The target is the Elongation factor SelB fourth winged-helix domain-containing protein from Ardenticatena maritima.

Target sequence: MDQLLAAFRAHPTRPPSASEAARMVGEDVLDLLIARGDLVRVSADVLFLPETYAQMVERIQALIRERGSVTVAEVRDQLETSRKYAVALLEHLDERRITRRVGDARVLR

Starting nanobody, numbered sequentially along the chain: QVQLQQSGGGLVQAGGSLRLSCAASGRGASSLDIGWFRQAPGKEREFVGGIYDSVDVITYADSVRGRFTISRDDAKATVYLQMNSLKPEDTAVYYCATPLTNLVSLKPEDWDIWGQGTQVTVSS

Predicted structure:
Amino acid sequence: MDQLLAAFRAHPTRPPSASEAARMVGEDVLDLLIARGDLVRVSADVLFLPETYAQMVERIQALIRERGSVTVAEVRDQLETSRKYAVALLEHLDERRITRRVGDARVLR
Amino acid sequence: QVQLQQSGGGLVQAGGSLRLSCAASGRGASSLDIGWFRQAPGKEREFVGGIYDSVDVITYADSVRGRFTISRDDAKATVYLQMNSLKPEDTAVYYCATPLTNLVSLKPEDWDIWGQGTQVTVSS
Repeated sequence: MDQLLAAFRAHPTRPPSASEAARMVGEDVLDLLIARGDLVRVSADVLFLPETYAQMVERIQALIRERGSVTVAEVRDQLETSRKYAVALLEHLDERRITRRVGDARVLR
Repeated sequence: QVQLQQSGGGLVQAGGSLRLSCAASGRGASSLDIGWFRQAPGKEREFVGGIYDSVDVITYADSVRGRFTISRDDAKATVYLQMNSLKPEDTAVYYCATPLTNLVSLKPEDWDIWGQGTQVTVSS
């Protein structure tokens, strides 16, 4: 458990996948961490620490306010992450009605 | 139209505990995102922690993580800040706030409606 959280802290914007986390601590422990709010699930395989999640969403919203919209590539570069995590975040924000997809870009809802 | 009424606070010795309350009233008072901020003398207002109902996340500033806990009572439209293991550096006026829009932010300038403030003083 402590090793898993340390791995998330070491690479906050490119953390272990849910599959990798389950291999480290088991599915039951991972499910407990998510249920307690110690980890935030944004997609089937993508998890973040709550503090990292809040910081990234704050930055995405700020980028959209500054630029009018953002693309996946812009989010990837600005958050210093990969396309996998940038796509997962933006699709999650669409589902939560924070952003809306317009072509290849997202705007604030 | 939404109003935030704070209560709790006071003087406590280091190592002690206090619970602050932030009660929302008015139209749209349920299911609010609530942020807690504090302002020590001579310093700017800083983020303490937030409960973001819009994304179902609770998060804390590093300086208070593990010592402070945010909870909500939906029936009372009230958010609590439980402060344990208090230190003299926690001395500040504490504020709760809510934004007018669905905004996940840690910056005070992004929050629109503010409670009146509650003094917390931690003596050594």

The structures and outcomes described here are computed predictions, plausible but untested by experiment.

## Trial 1: D56G

The replacement D56G, in the binder's CDR2 loop, is expected to hurt. D56 only grazes target R96, as does the glycine, but in CDR3, binder L106 loses its contact with target A54. Glycine may loosen the loop and shift how the binder sits, although the local contacts offer no clear explanation. The starting sequence remains the working design.

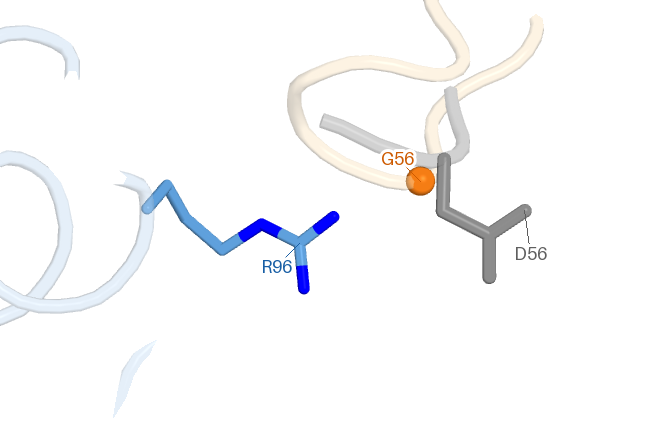
D56G beside target R96, with the old side chain in gray, the new one in orange and the target in blue. These views use one predicted model apiece and draw its polar contacts as dashes; the text counts only contacts that most of the models share.

## Trial 2: D53E+L103D

With D53E+L103D, the nanobody is predicted to bind far worse. In the working design, D53 of CDR2 hardly reaches target R96, while L103 of CDR3 lies against target Q61. The variant cannot be placed reliably on the target. Trading leucine's nonpolar surface for a short, strongly hydrated carboxylate is a plausible cause, but either replacement could be responsible.

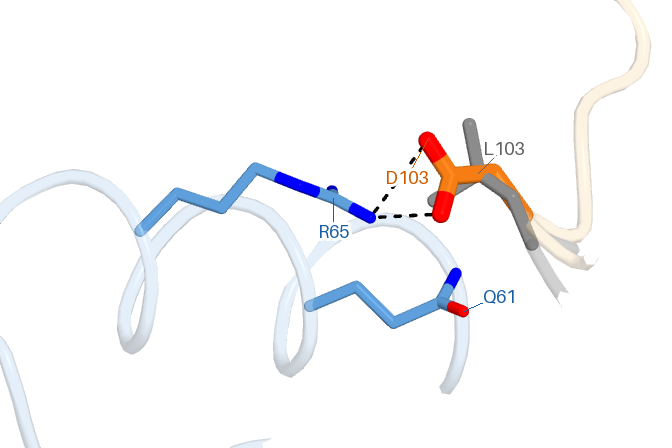
L103D with target Q61 and R65.

## Trial 3: N102F+L103Y

N102F+L103Y puts two aromatic rings in CDR3 and is expected to hurt badly. Binder N102 sits at the fringe of target Q61 and I98, next to the contact between binder L103 and that glutamine. With both rings present, no dependable complex emerges. This edge of the site may lack room for so much bulk, though the effects of the two rings cannot be separated.

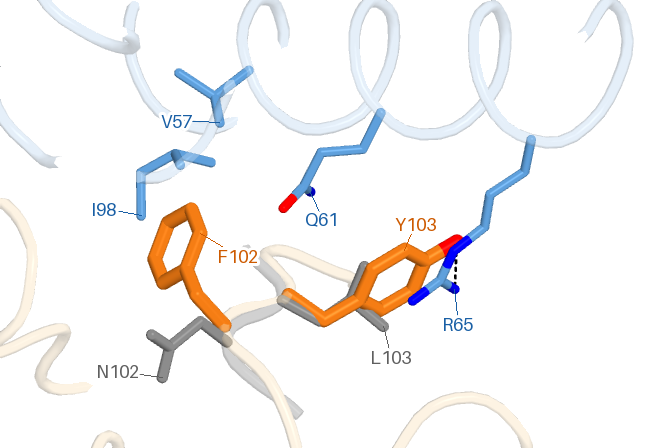
N102F+L103Y near target V57, Q61, R65 and I98.

## Trial 4: S54D

The CDR2 variant S54D is predicted to bind much worse. Binder S54 hydrogen-bonds to target R96 through its backbone, and an acid near that arginine might seem a natural match. Yet the variant has no well-defined binding position. A backbone bond depends on the shape of the loop, which serine may support better than a charged aspartate does.

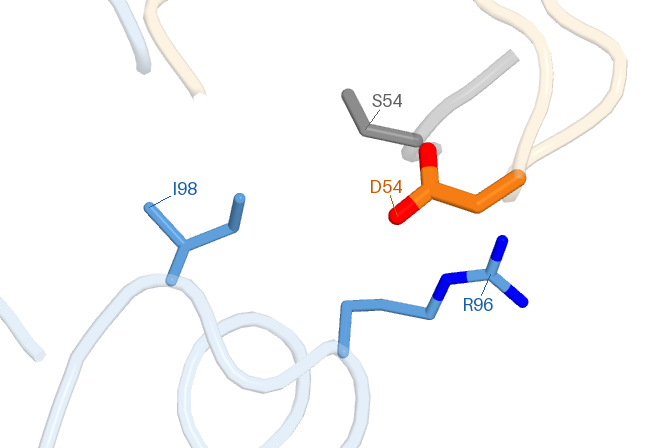
S54D laid onto the working design's pose, with target R96 and I98.

## Trial 5: V104T

V104T, in CDR3, is expected to hurt greatly. Binder V104 rests on A54 and V57 of a target helix, and its backbone forms a hydrogen bond with target Q61. Threonine has nearly the same shape, with a hydroxyl in place of one methyl group, but leaves the binder's placement uncertain. The likely difficulty is that this nonpolar patch cannot repay a hydroxyl for the water it gives up.

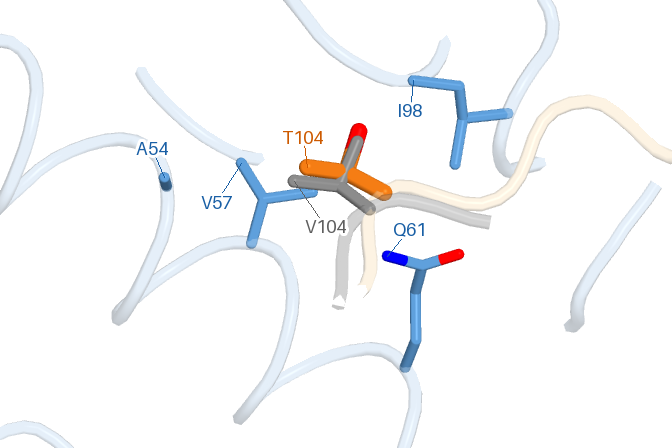
V104T among target A54, V57, Q61 and I98.

## Trial 6: V104P

Proline at the same position, V104P, gives a design predicted to bind far worse. No credible interface takes the place of valine's contacts with target A54, V57 and Q61. Proline is largely nonpolar, but it removes the backbone NH and restricts the chain's geometry, which may disrupt the hydrogen bond and the packing together.

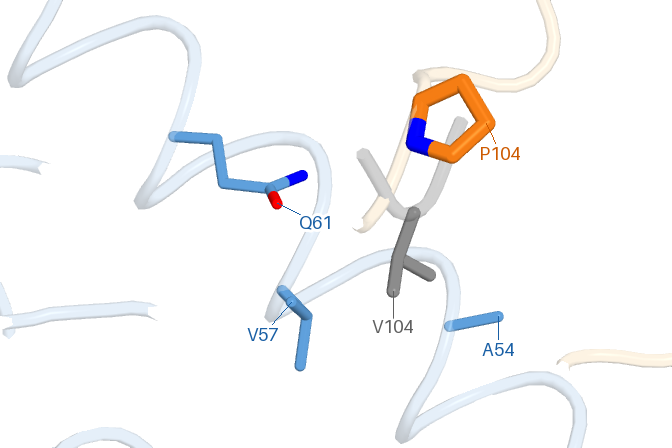
V104P overlaid on the working design's pose, with target A54, V57 and Q61.

## Trial 7: S105E

One residue further along CDR3, S105E is expected to hurt severely. Binder S105 touches target E58 and hydrogen-bonds to it, whereas the glutamate variant finds no convincing fit. Charge repulsion is the natural inference: a small hydrogen-bond donor becomes a longer acid beside a target carboxylate that already has binder D110 nearby.

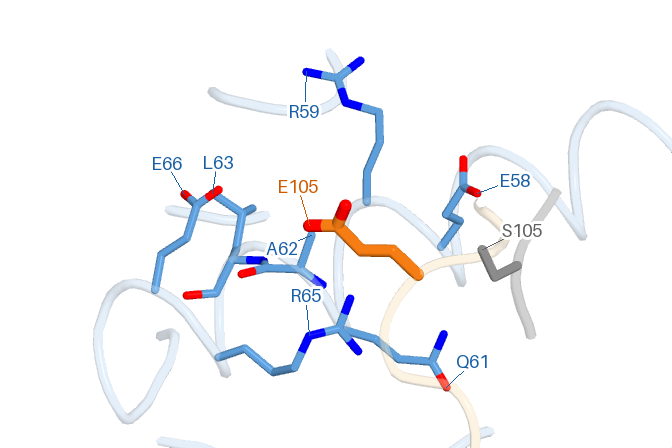
S105E laid onto the working design's pose, with target residues including E58, Q61, A62 and R65.

## Trial 8: V104W

The nanobody carrying V104W is predicted to bind much worse. Its position on the target is too uncertain for new contacts to be assigned. Tryptophan is probably too large for the space that valine fills over target A54 and V57. Taken with threonine and proline, it suggests that this position is sensitive to size as well as to polarity and backbone geometry.

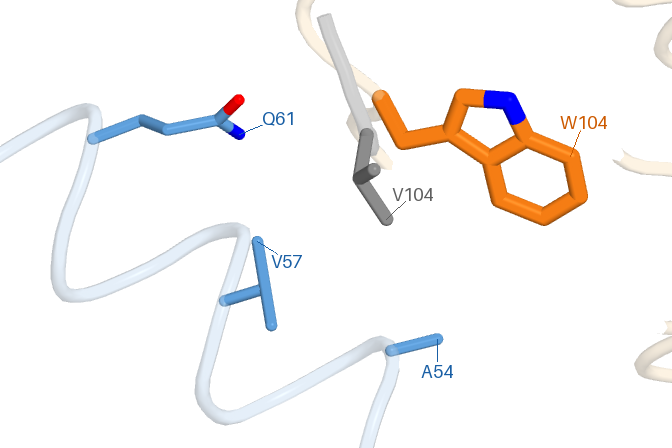
V104W superimposed on the working design's pose, beside target A54, V57 and Q61.

## Trial 9: T59A

T59A, in CDR2, is expected to help. Binder T59 lies against target P50 and hydrogen-bonds to the backbone of target E51. Alanine gives up that bond and makes close contact with both residues. A methyl group may sit more easily against the start of this helix, and a hydrogen bond can be worth little when its partners must first shed water. T59A enters the working design.

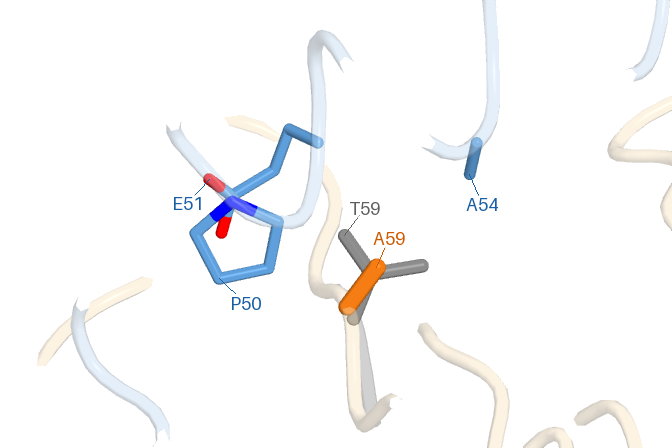
T59A with target P50, E51 and A54.

## Trial 10: V104L+S105G

Adding V104L+S105G yields a variant predicted to bind far worse. The pair alters both the side chain resting on target A54 and V57 and the one hydrogen-bonded to target E58, and no trustworthy arrangement of the complex remains. Leucine may be too long for the patch, while glycine removes a hydroxyl and makes CDR3 more flexible. The loss cannot be assigned to either alone.

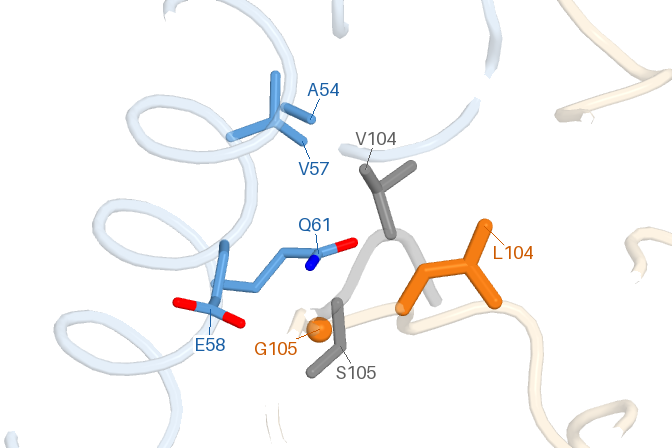
V104L+S105G laid onto the working design's pose, with target A54, V57, E58 and Q61.

## Trial 11: S31R+D33N

With S31R+D33N in CDR1, the design is predicted to bind better. Neither position makes a lasting contact with the target before or after, so direct contacts do not explain the gain. The pair raises the binder's net charge by two units, which might suit a target surface bearing E51 and E58, or it may influence the neighboring loops. Both replacements join T59A in the working design, their separate contributions unknown.

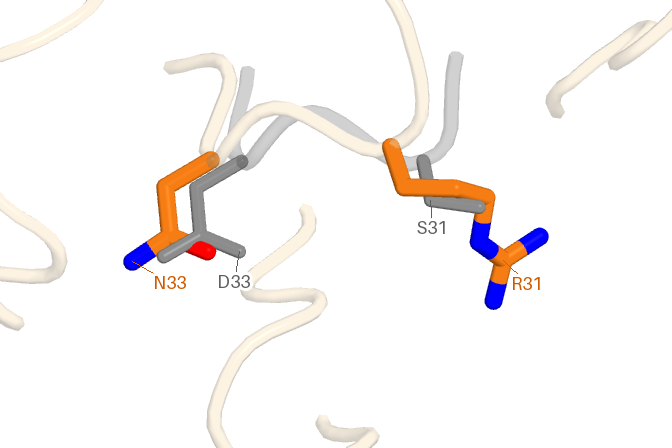
S31R+D33N, with no target residue near enough to be drawn.

## Trial 12: L106Y

The CDR3 replacement L106Y is expected to hurt substantially. Binder L106 covers target A54 and Q55, and its backbone hydrogen-bonds to target E58. Tyrosine instead lies against Q55 and E58, without the A54 contact or the backbone bond.

The change spreads along the loop. Binder K107 gains a salt bridge to target E58 but loses its own backbone bond to that residue, and the bond from binder S105 also disappears. The larger ring seems to displace the loop from the glutamate, at a cost that the new ion pair does not cover.

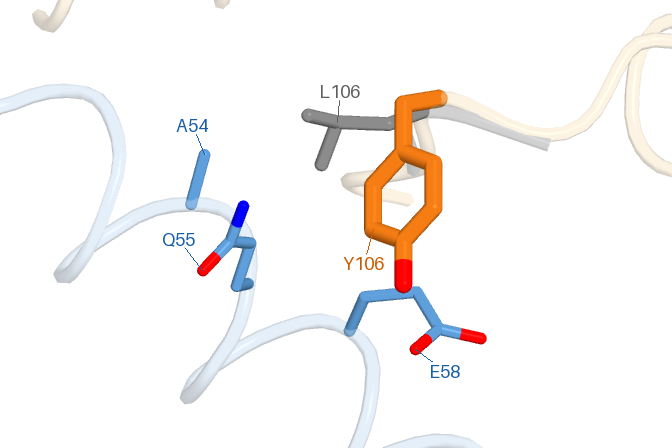
L106Y against target A54, Q55 and E58.

## Trial 13: A59L+L103T

A59L+L103T changes both CDR2 and CDR3, and the result is predicted to bind much worse. Binder A59 fits against target P50 and E51, and binder L103 against target Q61, but the variant has no reliable docking position. Leucine may crowd the first site, and the shorter threonine may cover too little of the second. Either or both could account for the outcome.

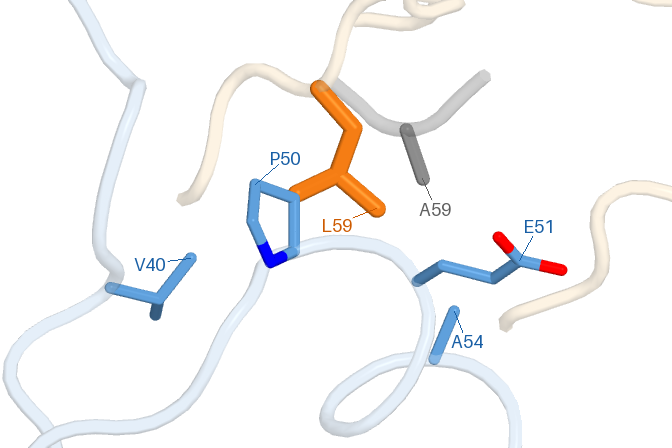
A59L near target V40, P50, E51 and A54.

## Trial 14: D56F+V57F

Two phenylalanines in CDR2, D56F+V57F, are expected to hurt badly. In the current working design, D56 forms a salt bridge with target R96, which it only grazes in the starting complex. Binder V57 nestles among target V40, P50 and Y53. The variant's binding mode is unresolved, plausibly because it removes the charge pair while forcing a ring into a space suited to valine.

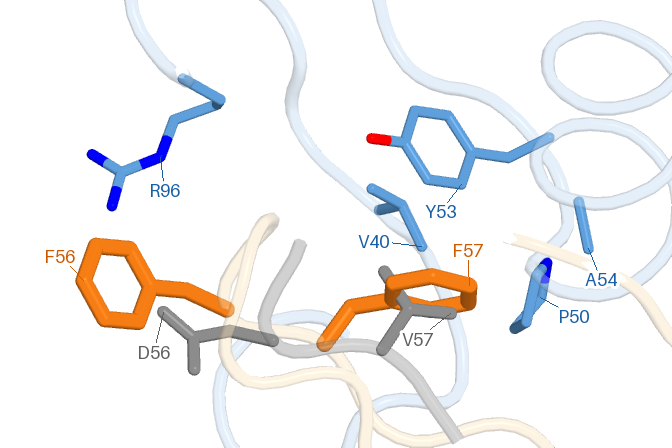
D56F+V57F with target V40, P50, Y53, A54 and R96.

## Trial 15: V55Y

After the CDR2 replacement V55Y, the nanobody is predicted to bind far worse. Binder V55 makes nonpolar contact with target Y53 and I98, and with tyrosine there the two proteins have no clear fit. The ring probably exceeds the available space. An aromatic residue on the target does not by itself mean that an aromatic partner can be accommodated.

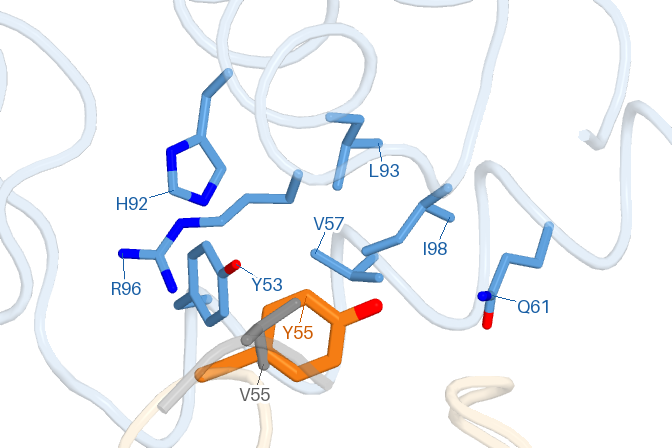
V55Y among target residues including Y53, V57, R96 and I98.

## Trial 16: A59N+L103Q

A59N+L103Q introduces two amides and is expected to hurt greatly. Binder N59 keeps the contacts with target P50 and E51 and adds a hydrogen bond to the E51 backbone. Binder Q103 exchanges leucine's contact with target Q61 for a hydrogen bond to target R65.

Elsewhere, binder V57 parts from target P50, and binder K107 loses its backbone bond to target E58. Binder R65 no longer lies near the like-charged target R9, which should be a relief. The lost packing and backbone bond appear to outweigh these polar gains, although neither replacement is tested alone.

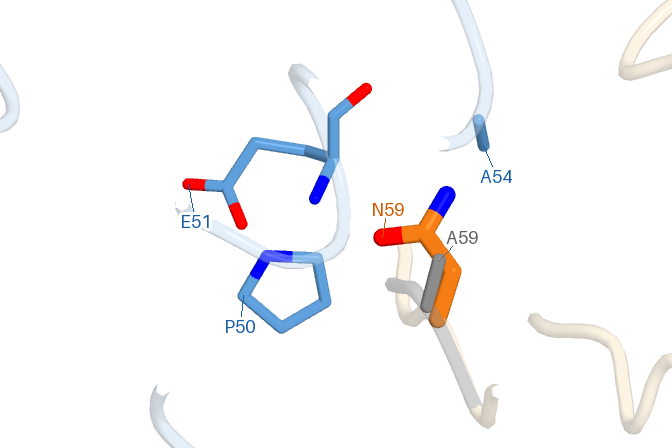
A59N beside target P50, E51 and A54.

## Trial 17: V57Y+L103V

The combination V57Y+L103V is predicted to bind much worse. It enlarges the CDR2 side chain facing target V40, P50 and Y53 and shortens the CDR3 side chain lying on target Q61, leaving no dependable picture of the complex. As in trial 14, a ring at binder position 57 may be too bulky, but in both cases a second replacement clouds that reading.

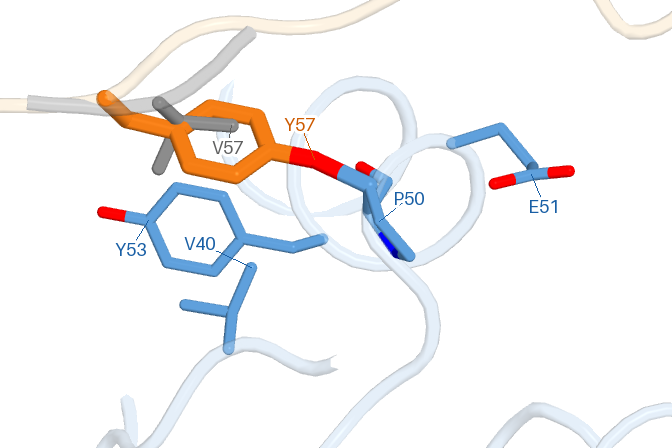
V57Y with target V40, P50, E51 and Y53.

## The resulting design

The best design is T59A+S31R+D33N. It is predicted to bind far better than the starting nanobody, and its interface is modelled with confidence.

Final sequence: QVQLQQSGGGLVQAGGSLRLSCAASGRGASRLNIGWFRQAPGKEREFVGGIYDSVDVIAYADSVRGRFTISRDDAKATVYLQMNSLKPEDTAVYYCATPLTNLVSLKPEDWDIWGQGTQVTVSS

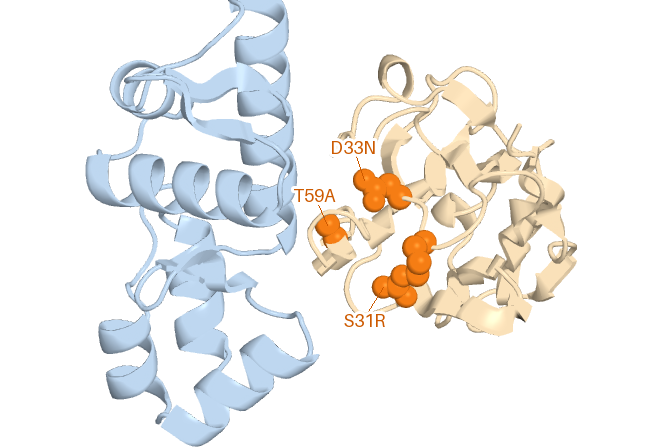
The whole final complex, with the target in pale blue, the binder in pale orange and the side chains changed by T59A+S31R+D33N as orange spheres.

## What this target wants from a binder

In CDR2, the predictions favor compact nonpolar side chains: binder V55 against target Y53 and I98, binder V57 against target V40, P50 and Y53, and binder A59 against target P50 and E51. Alongside these, target R96 is held by the backbone of binder S54 and the carboxylate of binder D56. The framework engages target E51 through the backbone of Y60 and a salt bridge from binder R65.

In CDR3, they favor valine at 104 over target A54 and V57, flanked by leucine at 103 on target Q61 and leucine at 106 on target A54 and Q55. Target E58 is best served by the small hydrogen-bonding S105 together with the backbones of binder L106 and K107. Outside the contact surface, the more positive CDR1 pair R31 and N33 is preferred, for reasons that remain uncertain.

The predictions disfavor aromatic rings in place of the contacting valines and leucines, new acids at binder positions 54 and 105, glycine at 56, and threonine or proline at 104. They also argue against gaining a hydrogen bond or salt bridge at the expense of close packing and existing backbone bonds.